Client: The target is phosphoheptose isomerase from bacteria: MEGKKNNEKKNGDKLITNSSTAYEHYTHIAMDYISKSRNNLAKFEKRCIFQVHEIARAAADCLKSSNKILICGNGGSASDSLHIAAELVGRFKMERRALPCISLSENISTITAIGNDYGYDEVFSRQVEAFALPGDLFIGISTSGNSKNVINALRKAREMNIKTVGFCGLSGGTMKDENLCDLLLAVPSGETSRIQEMHILAGHIICKLIEEMMFSGGNK

My starting minibinder is: SKYDLDNMTSDEYQALFIKVYREVLKKDAPDMSAAEIDELLDSIDLDSYTPAELKTMIEYVLSL

The predicted pose of the binder on its target:
Amino acid sequence: MEGKKNNEKKNGDKLITNSSTAYEHYTHIAMDYISKSRNNLAKFEKRCIFQVHEIARAAADCLKSSNKILICGNGGSASDSLHIAAELVGRFKMERRALPCISLSENISTITAIGNDYGYDEVFSRQVEAFALPGDLFIGISTSGNSKNVINALRKAREMNIKTVGFCGLSGGTMKDENLCDLLLAVPSGETSRIQEMHILAGHIICKLIEEMMFSGGNK
Amino acid sequence: SKYDLDNMTSDEYQALFIKVYREVLKKDAPDMSAAEIDELLDSIDLDSYTPAELKTMIEYVLSL
Repeated sequence: MEGKKNNEKKNGDKLITNSSTAYEHYTHIAMDYISKSRNNLAKFEKRCIFQVHEIARAAADCLKSSNKILICGNGGSASDSLHIAAELVGRFKMERRALPCISLSENISTITAIGNDYGYDEVFSRQVEAFALPGDLFIGISTSGNSKNVINALRKAREMNIKTVGFCGLSGGTMKDENLCDLLLAVPSGETSRIQEMHILAGHIICKLIEEMMFSGGNK
Repeated sequence: SKYDLDNMTSDEYQALFIKVYREVLKKDAPDMSAAEIDELLDSIDLDSYTPAELKTMIEYVLSL
């Protein structure tokens, strides 16, 4: 009788211990993820702030000249391109006029038509050909720096004398090795999710700087 | 202040910026080769900045 109660308490203690071990395991995973994010932000601050500033300045100069920004990426970088475009067309932190930014990752009909007829490697380059005008700025987002459709869009933009900006990870990939970008933001990570965290942070900083550069100095 | 940041020429500000920023990168980016650090420094268009802006950039780097 007493042994069964003690065993049930030990089973309960085992379950509590197992729950405590599982809780510690999941909490450790989350804390480790956050710790790495803090380390990456420290590296970003030290390595990337001047590139972010120069990209923001180039973007503001483009928009001041009544030109537009074209931006693209795949997967989570497609989402980043849509997000950044919405911050400019809508607003970010300041009430101001709409600013022209088009994500080339947005139109599923265009992407599937080009993909079907010309191949997926051409889904952004053909849109650069169609939409880019002299004085426009093109931003290609590729965490590896090697995404073929982004690389082809950068090549097309350069052939058309459009200023090129690249967002990538630590290695820079083909974007860097072939000098495809007039301005390159290579964030200090090789891990896709970490790269994308820093890319959207950079995108928000750039949007804030564009607003300050264009509108906070009065009618300039 | 370790540096006299007043009344420098543009060339002097640029040289100081490169010096102090290289020191920060060597200290805090041990994974970067000297060639990679040179490439990062070369990516900054220092000629596009006024002397006042270069001074502010140096002050920022010294705060890192």

Where does it sit?

Consultant: Mainly on a helical stretch of the target, from E45 to R57, with K176 to one side. Target I49 and F50 offer hydrophobic surface, amid charged and polar residues such as K46, R47, Q51 and E54. The binder meets them with its three helices and its loops. All the structures and outcomes I describe come from a prediction model, and real binding may differ.

Client: In the first round, does E39A leave the binder's affinity intact?

Consultant: Yes, predicted affinity is about the same. Binder E39, in helix 2, forms a salt bridge with target K176, which alanine cannot keep. Binder E36 takes over that pairing, which may explain the tolerance. The starting design remains the current lead.

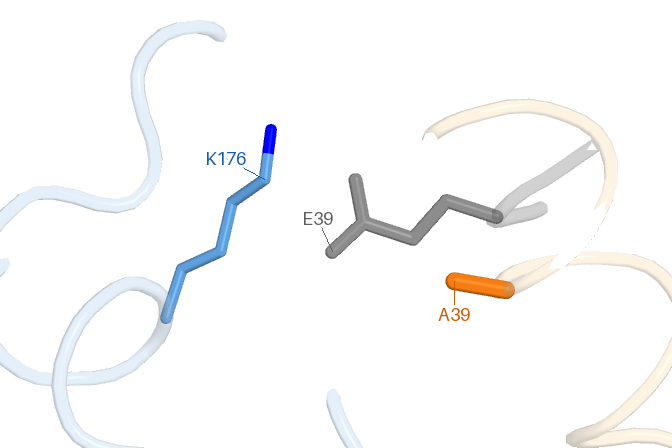
E39A beside target K176, with the old side chain in gray, the new one in orange and target residues in blue. Only one of the repeated predictions is pictured each time, with dashes for its possible hydrogen bonds; the text goes by what most predictions agree on, which may be fewer bonds.

Client: Does F17V disrupt association with the target?

Consultant: Yes, predicted association is weaker. Binder F17, in helix 1, rests against target F50, and with valine the model finds no reliable placement for the binder. A short, branched side chain probably cannot fill the space the ring occupies. We keep F17.

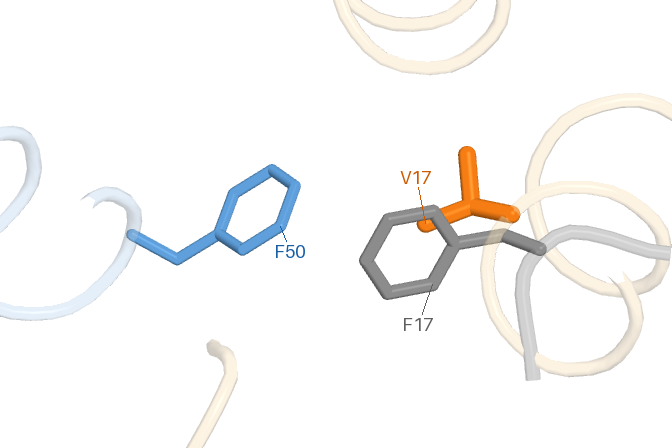
F17V and target F50.

Client: What would you anticipate from E39D+Y60D?

Consultant: A large predicted decline, so neither is kept. Binder Y60, in helix 3, covers target I49 and F50 and hydrogen bonds to the backbone of target E45. Aspartate would put a charge against hydrophobic surface and near a glutamate. I suspect that matters more than shortening E39, but the substitutions come together and the variant has no dependable pose.

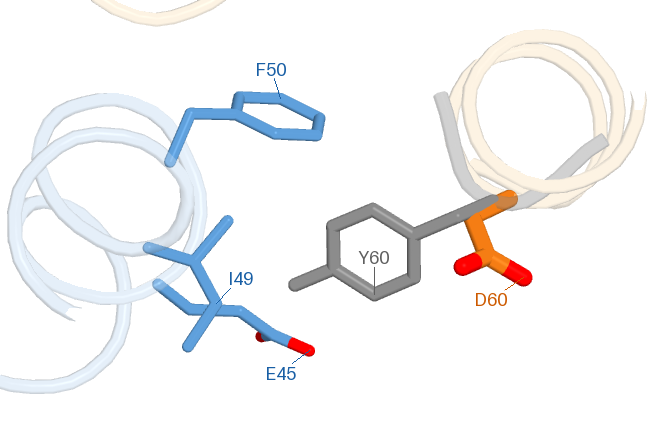
Y60D laid onto the earlier design's pose, with target E45, I49 and F50.

Client: Evaluate the effect of L64W on affinity.

Consultant: Predicted affinity increases. Leucine at the binder's C-terminus touches target E45 and K46. Tryptophan keeps those contacts, reaches target I49 and F50, and hydrogen bonds to E45, though leucine's backbone bond to K46 goes. A broad ring with a polar NH seems well suited to this border between hydrophobic and charged surface. This becomes the current lead.

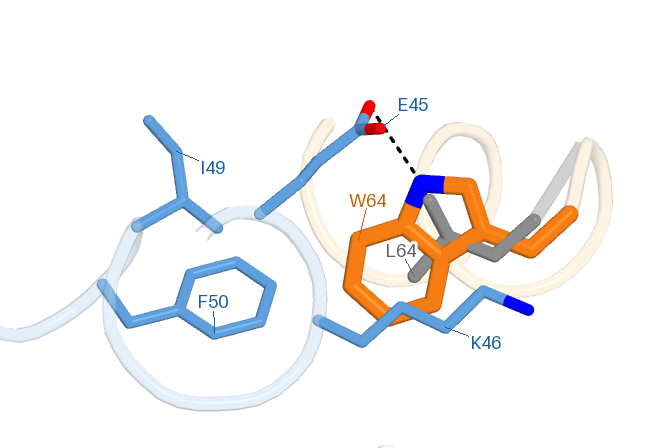
L64W with target E45, K46, I49 and F50.

Client: Does F17V+L25F+Y49E+E53D leave affinity intact?

Consultant: No, predicted affinity drops sharply, and no convincing pose emerges. F17V is already unfavorable alone. Binder Y49, in a loop, hydrogen bonds to target E54 and lies against E54 and R57, so a glutamate there might be repelled by E54. Binder L25 and E53 only graze the target. I cannot apportion the loss, and the current lead stays.

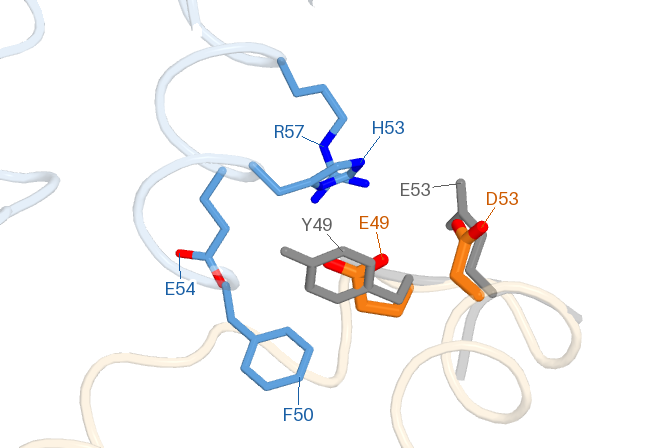
Y49E and E53D laid onto the earlier design's pose, with target F50, H53, E54 and R57.

Client: Does L25I+E39D+V61A+W64Q disrupt association?

Consultant: Yes, severely in the prediction, so we drop it. Binder V61 and W64 both contact target F50. Alanine is smaller and glutamine has no ring, so together they plausibly uncover that patch. With no trustworthy pose, and L25I and E39D also present, this remains an inference.

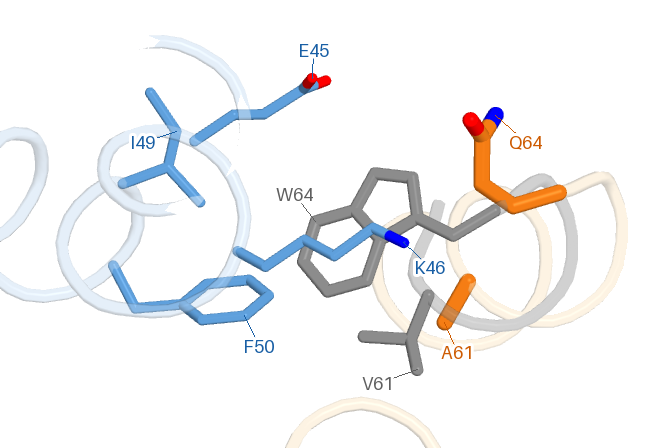
W64Q and V61A laid onto the earlier design's pose, with target E45, K46, I49 and F50.

Client: What do you expect from F17L+M32Q+E39K+Y49F?

Consultant: A steep decline in predicted binding. Binder L17 hardly reaches target F50, and W64 loses F50 too. Binder Q32 gives up methionine's packing on target R47, while K39 replaces the salt bridge to target K176 with a like charge. Binder F49 lies against target H53 and E54 but lacks the hydroxyl that bonds to E54. Any of these could contribute, and none is kept.

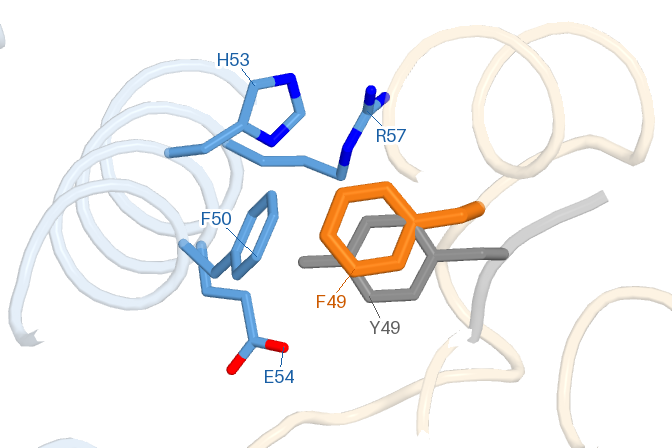
Y49F with target F50, H53, E54 and R57.

Client: Assess M32E+E36D.

Consultant: There is no discernible effect on predicted affinity. Binder E32, in a loop, trades methionine's packing for a salt bridge with target R47. Binder D36, in helix 2, pairs with target K176, where E36 has no steady contact in the current lead. However, binder D31 loses its bridge to R47, so the gains may be offset. The current lead is unchanged.

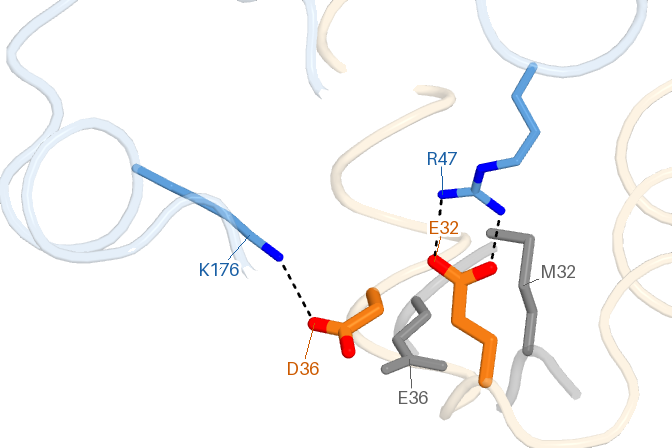
M32E and E36D with target R47 and K176.

Client: Does affinity survive F17M+S43V+D45H+S48V?

Consultant: No, predicted affinity drops. Binder M17 still contacts target F50, and H45 keeps the backbone bond to target E54 while adding another hydrogen bond to it. But the valines lose the serines' hydrogen bonds, from binder S43 to target Q51 and from binder S48 to target R57. Those losses, or the missing ring at 17, may explain it. We discard the set.

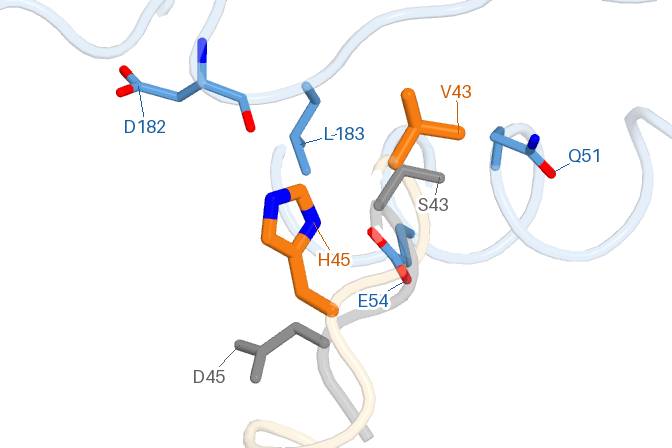
D45H and S43V with target Q51, E54, D182 and L183.

Client: Does F17H+V24I+E39P+V61L disrupt association?

Consultant: Yes, the model predicts a large loss and cannot place the binder with confidence. Binder positions 17 and 61 both face target F50, where histidine is more polar than phenylalanine and leucine is bulkier than valine. Proline could also distort helix 2, while binder V24 only skims target K46. No single cause is isolated, and the current lead holds.

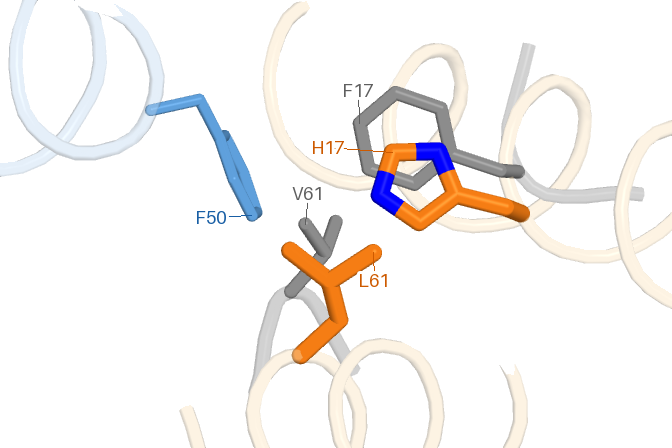
F17H and V61L with target F50.

Client: What would you anticipate from D45N?

Consultant: Essentially no change in predicted binding. Binder D45, in a loop, hydrogen bonds to target E54 through its backbone, and N45 barely meets that residue. Removing a negative charge near a glutamate might offset the weaker contact, or the contact may matter little. It is not adopted in this round.

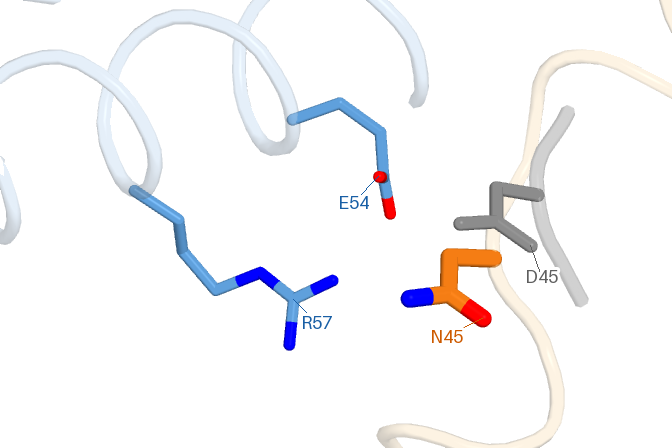
D45N with target E54 and R57.

Client: Evaluate W64Q by itself.

Consultant: Predicted affinity decreases greatly. Glutamine only brushes target E45 and K46, losing tryptophan's hydrogen bond and its cover over target I49 and F50. Binder Y60 also slips off I49, and a new bond from binder Y49 to target H53 does not compensate. Tryptophan, leucine and glutamine rank in that order, suggesting that position 64 needs hydrophobic bulk. W64 stays.

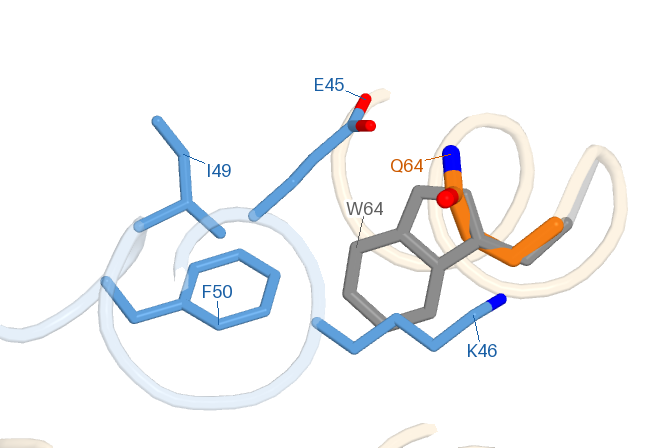
W64Q with target E45, K46, I49 and F50.

Client: Does Y21W+L25Y+Y60H+V61E leave affinity intact?

Consultant: No, predicted affinity falls a long way, with no reliable pose. Binder Y21, in helix 1, touches target F50 and hydrogen bonds to the backbone of target K46, a geometry tryptophan is unlikely to copy. V61E puts a charge beside F50, Y60H shrinks the ring against target I49, and L25Y adds bulk near target K46 and R47. All are plausible causes, and we keep none.

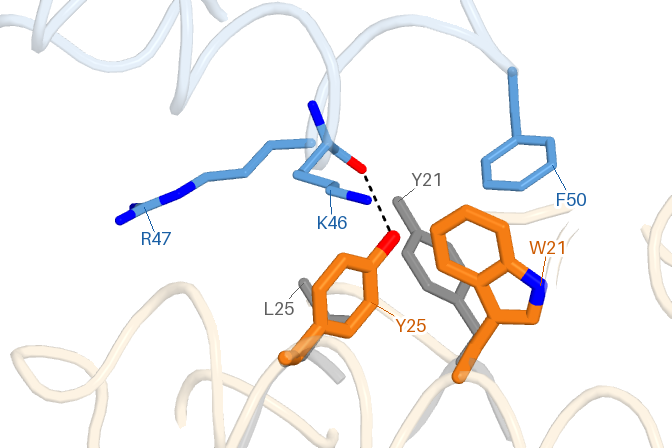
Y21W and L25Y with target K46, R47 and F50.

Client: Does M32E+E36D+L40K+D45N disrupt association?

Consultant: No, predicted association is promoted, making this the current lead. Binder L40, in helix 2, simply leans on target R47. Lysine keeps that packing, hydrogen bonds to R47's backbone, and adds packing and a backbone bond with target Q51. Binder E32 and D28 form salt bridges with R47, D36 replaces E39 as the partner of target K176, and N45 holds the backbone bond to target E54.

M32E+E36D and D45N are neutral in their own rounds, which points to L40K, whose long chain and polar tip seem to suit this spot. It is never tested alone, though, and may need the others.

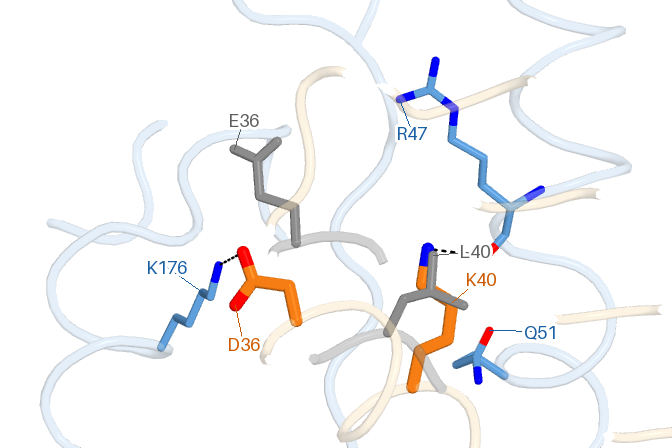
L40K and E36D with target R47, Q51 and K176.

Client: What would you expect from K19F+E39L?

Consultant: A predicted improvement, and both join the current lead. Binder position 19 has no steady target contact before or after, and position 39 goes from grazing target N179 to having none either. Binder D36 gains packing on target K176, while D28 loses its bridge to target R47. These contacts do not explain the gain.

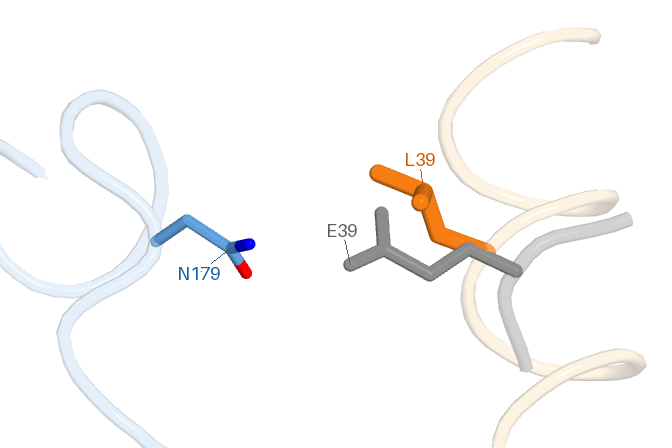
E39L and target N179.

Client: Assess the effect of F17H+N45G+Y49M+M57W.

Consultant: Predicted affinity decreases sharply, and the pose becomes uncertain. In the current lead, binder Y49 hydrogen bonds to target H53, E54 and R57, a network methionine cannot reproduce. F17H and M57W change the polarity and size of side chains against target F50, and glycine may loosen the loop beside target E54. Their shares cannot be separated, and none is carried forward.

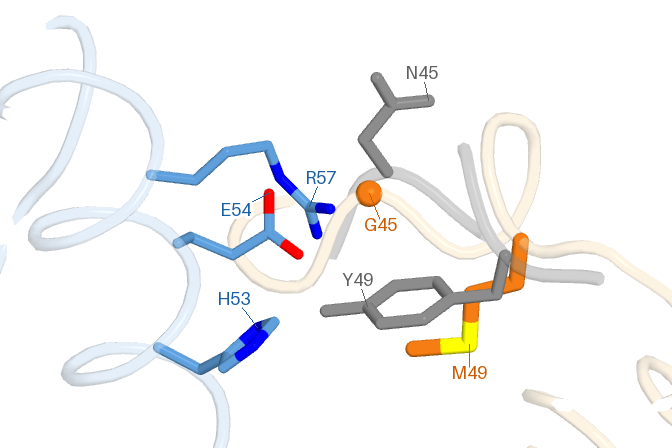
Y49M and N45G laid onto the earlier design's pose, with target H53, E54 and R57.

Client: Which design is best overall?

Consultant: The one carrying K19F+M32E+E36D+E39L+L40K+D45N+L64W. It is predicted to bind far better than the start, with a confidently modelled interface.

Its sequence is: SKYDLDNMTSDEYQALFIFVYREVLKKDAPDESAADIDLKLDSINLDSYTPAELKTMIEYVLSW

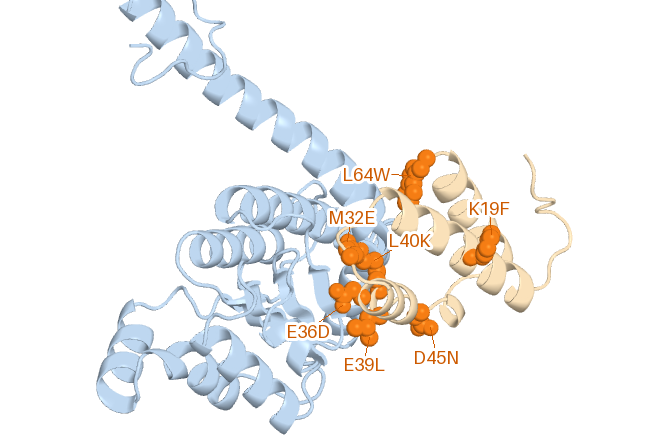
The final complex, with the target in pale blue, the binder in pale orange and side chains that differ from the start as orange spheres.

Client: What does this target want from a binder?

Consultant: The predictions favor a hydrophobic cluster around target F50, supplied by binder F17, Y21, I44, M57 and V61, with Y60 and W64 covering neighboring target I49. Single substitutions give the firmest evidence: phenylalanine beats valine at 17, and tryptophan beats leucine and glutamine at 64.

Around that cluster, they favor matched polar groups. Acidic binder residues at 28, 31 and 32 meet target K46 and R47, and D36 meets target K176, although extra salt bridges alone bring no clear predicted gain. Binder K40 spans target R47 and Q51, the serines at 43 and 48 bond to target Q51 and R57, and Y49 links target H53, E54 and R57. Binder position 39 needs no charge.

The predictions argue against smaller or polar side chains facing target I49 and F50 and, less firmly because those substitutions come in groups, against removing the hydroxyls at binder positions 43, 48 and 49.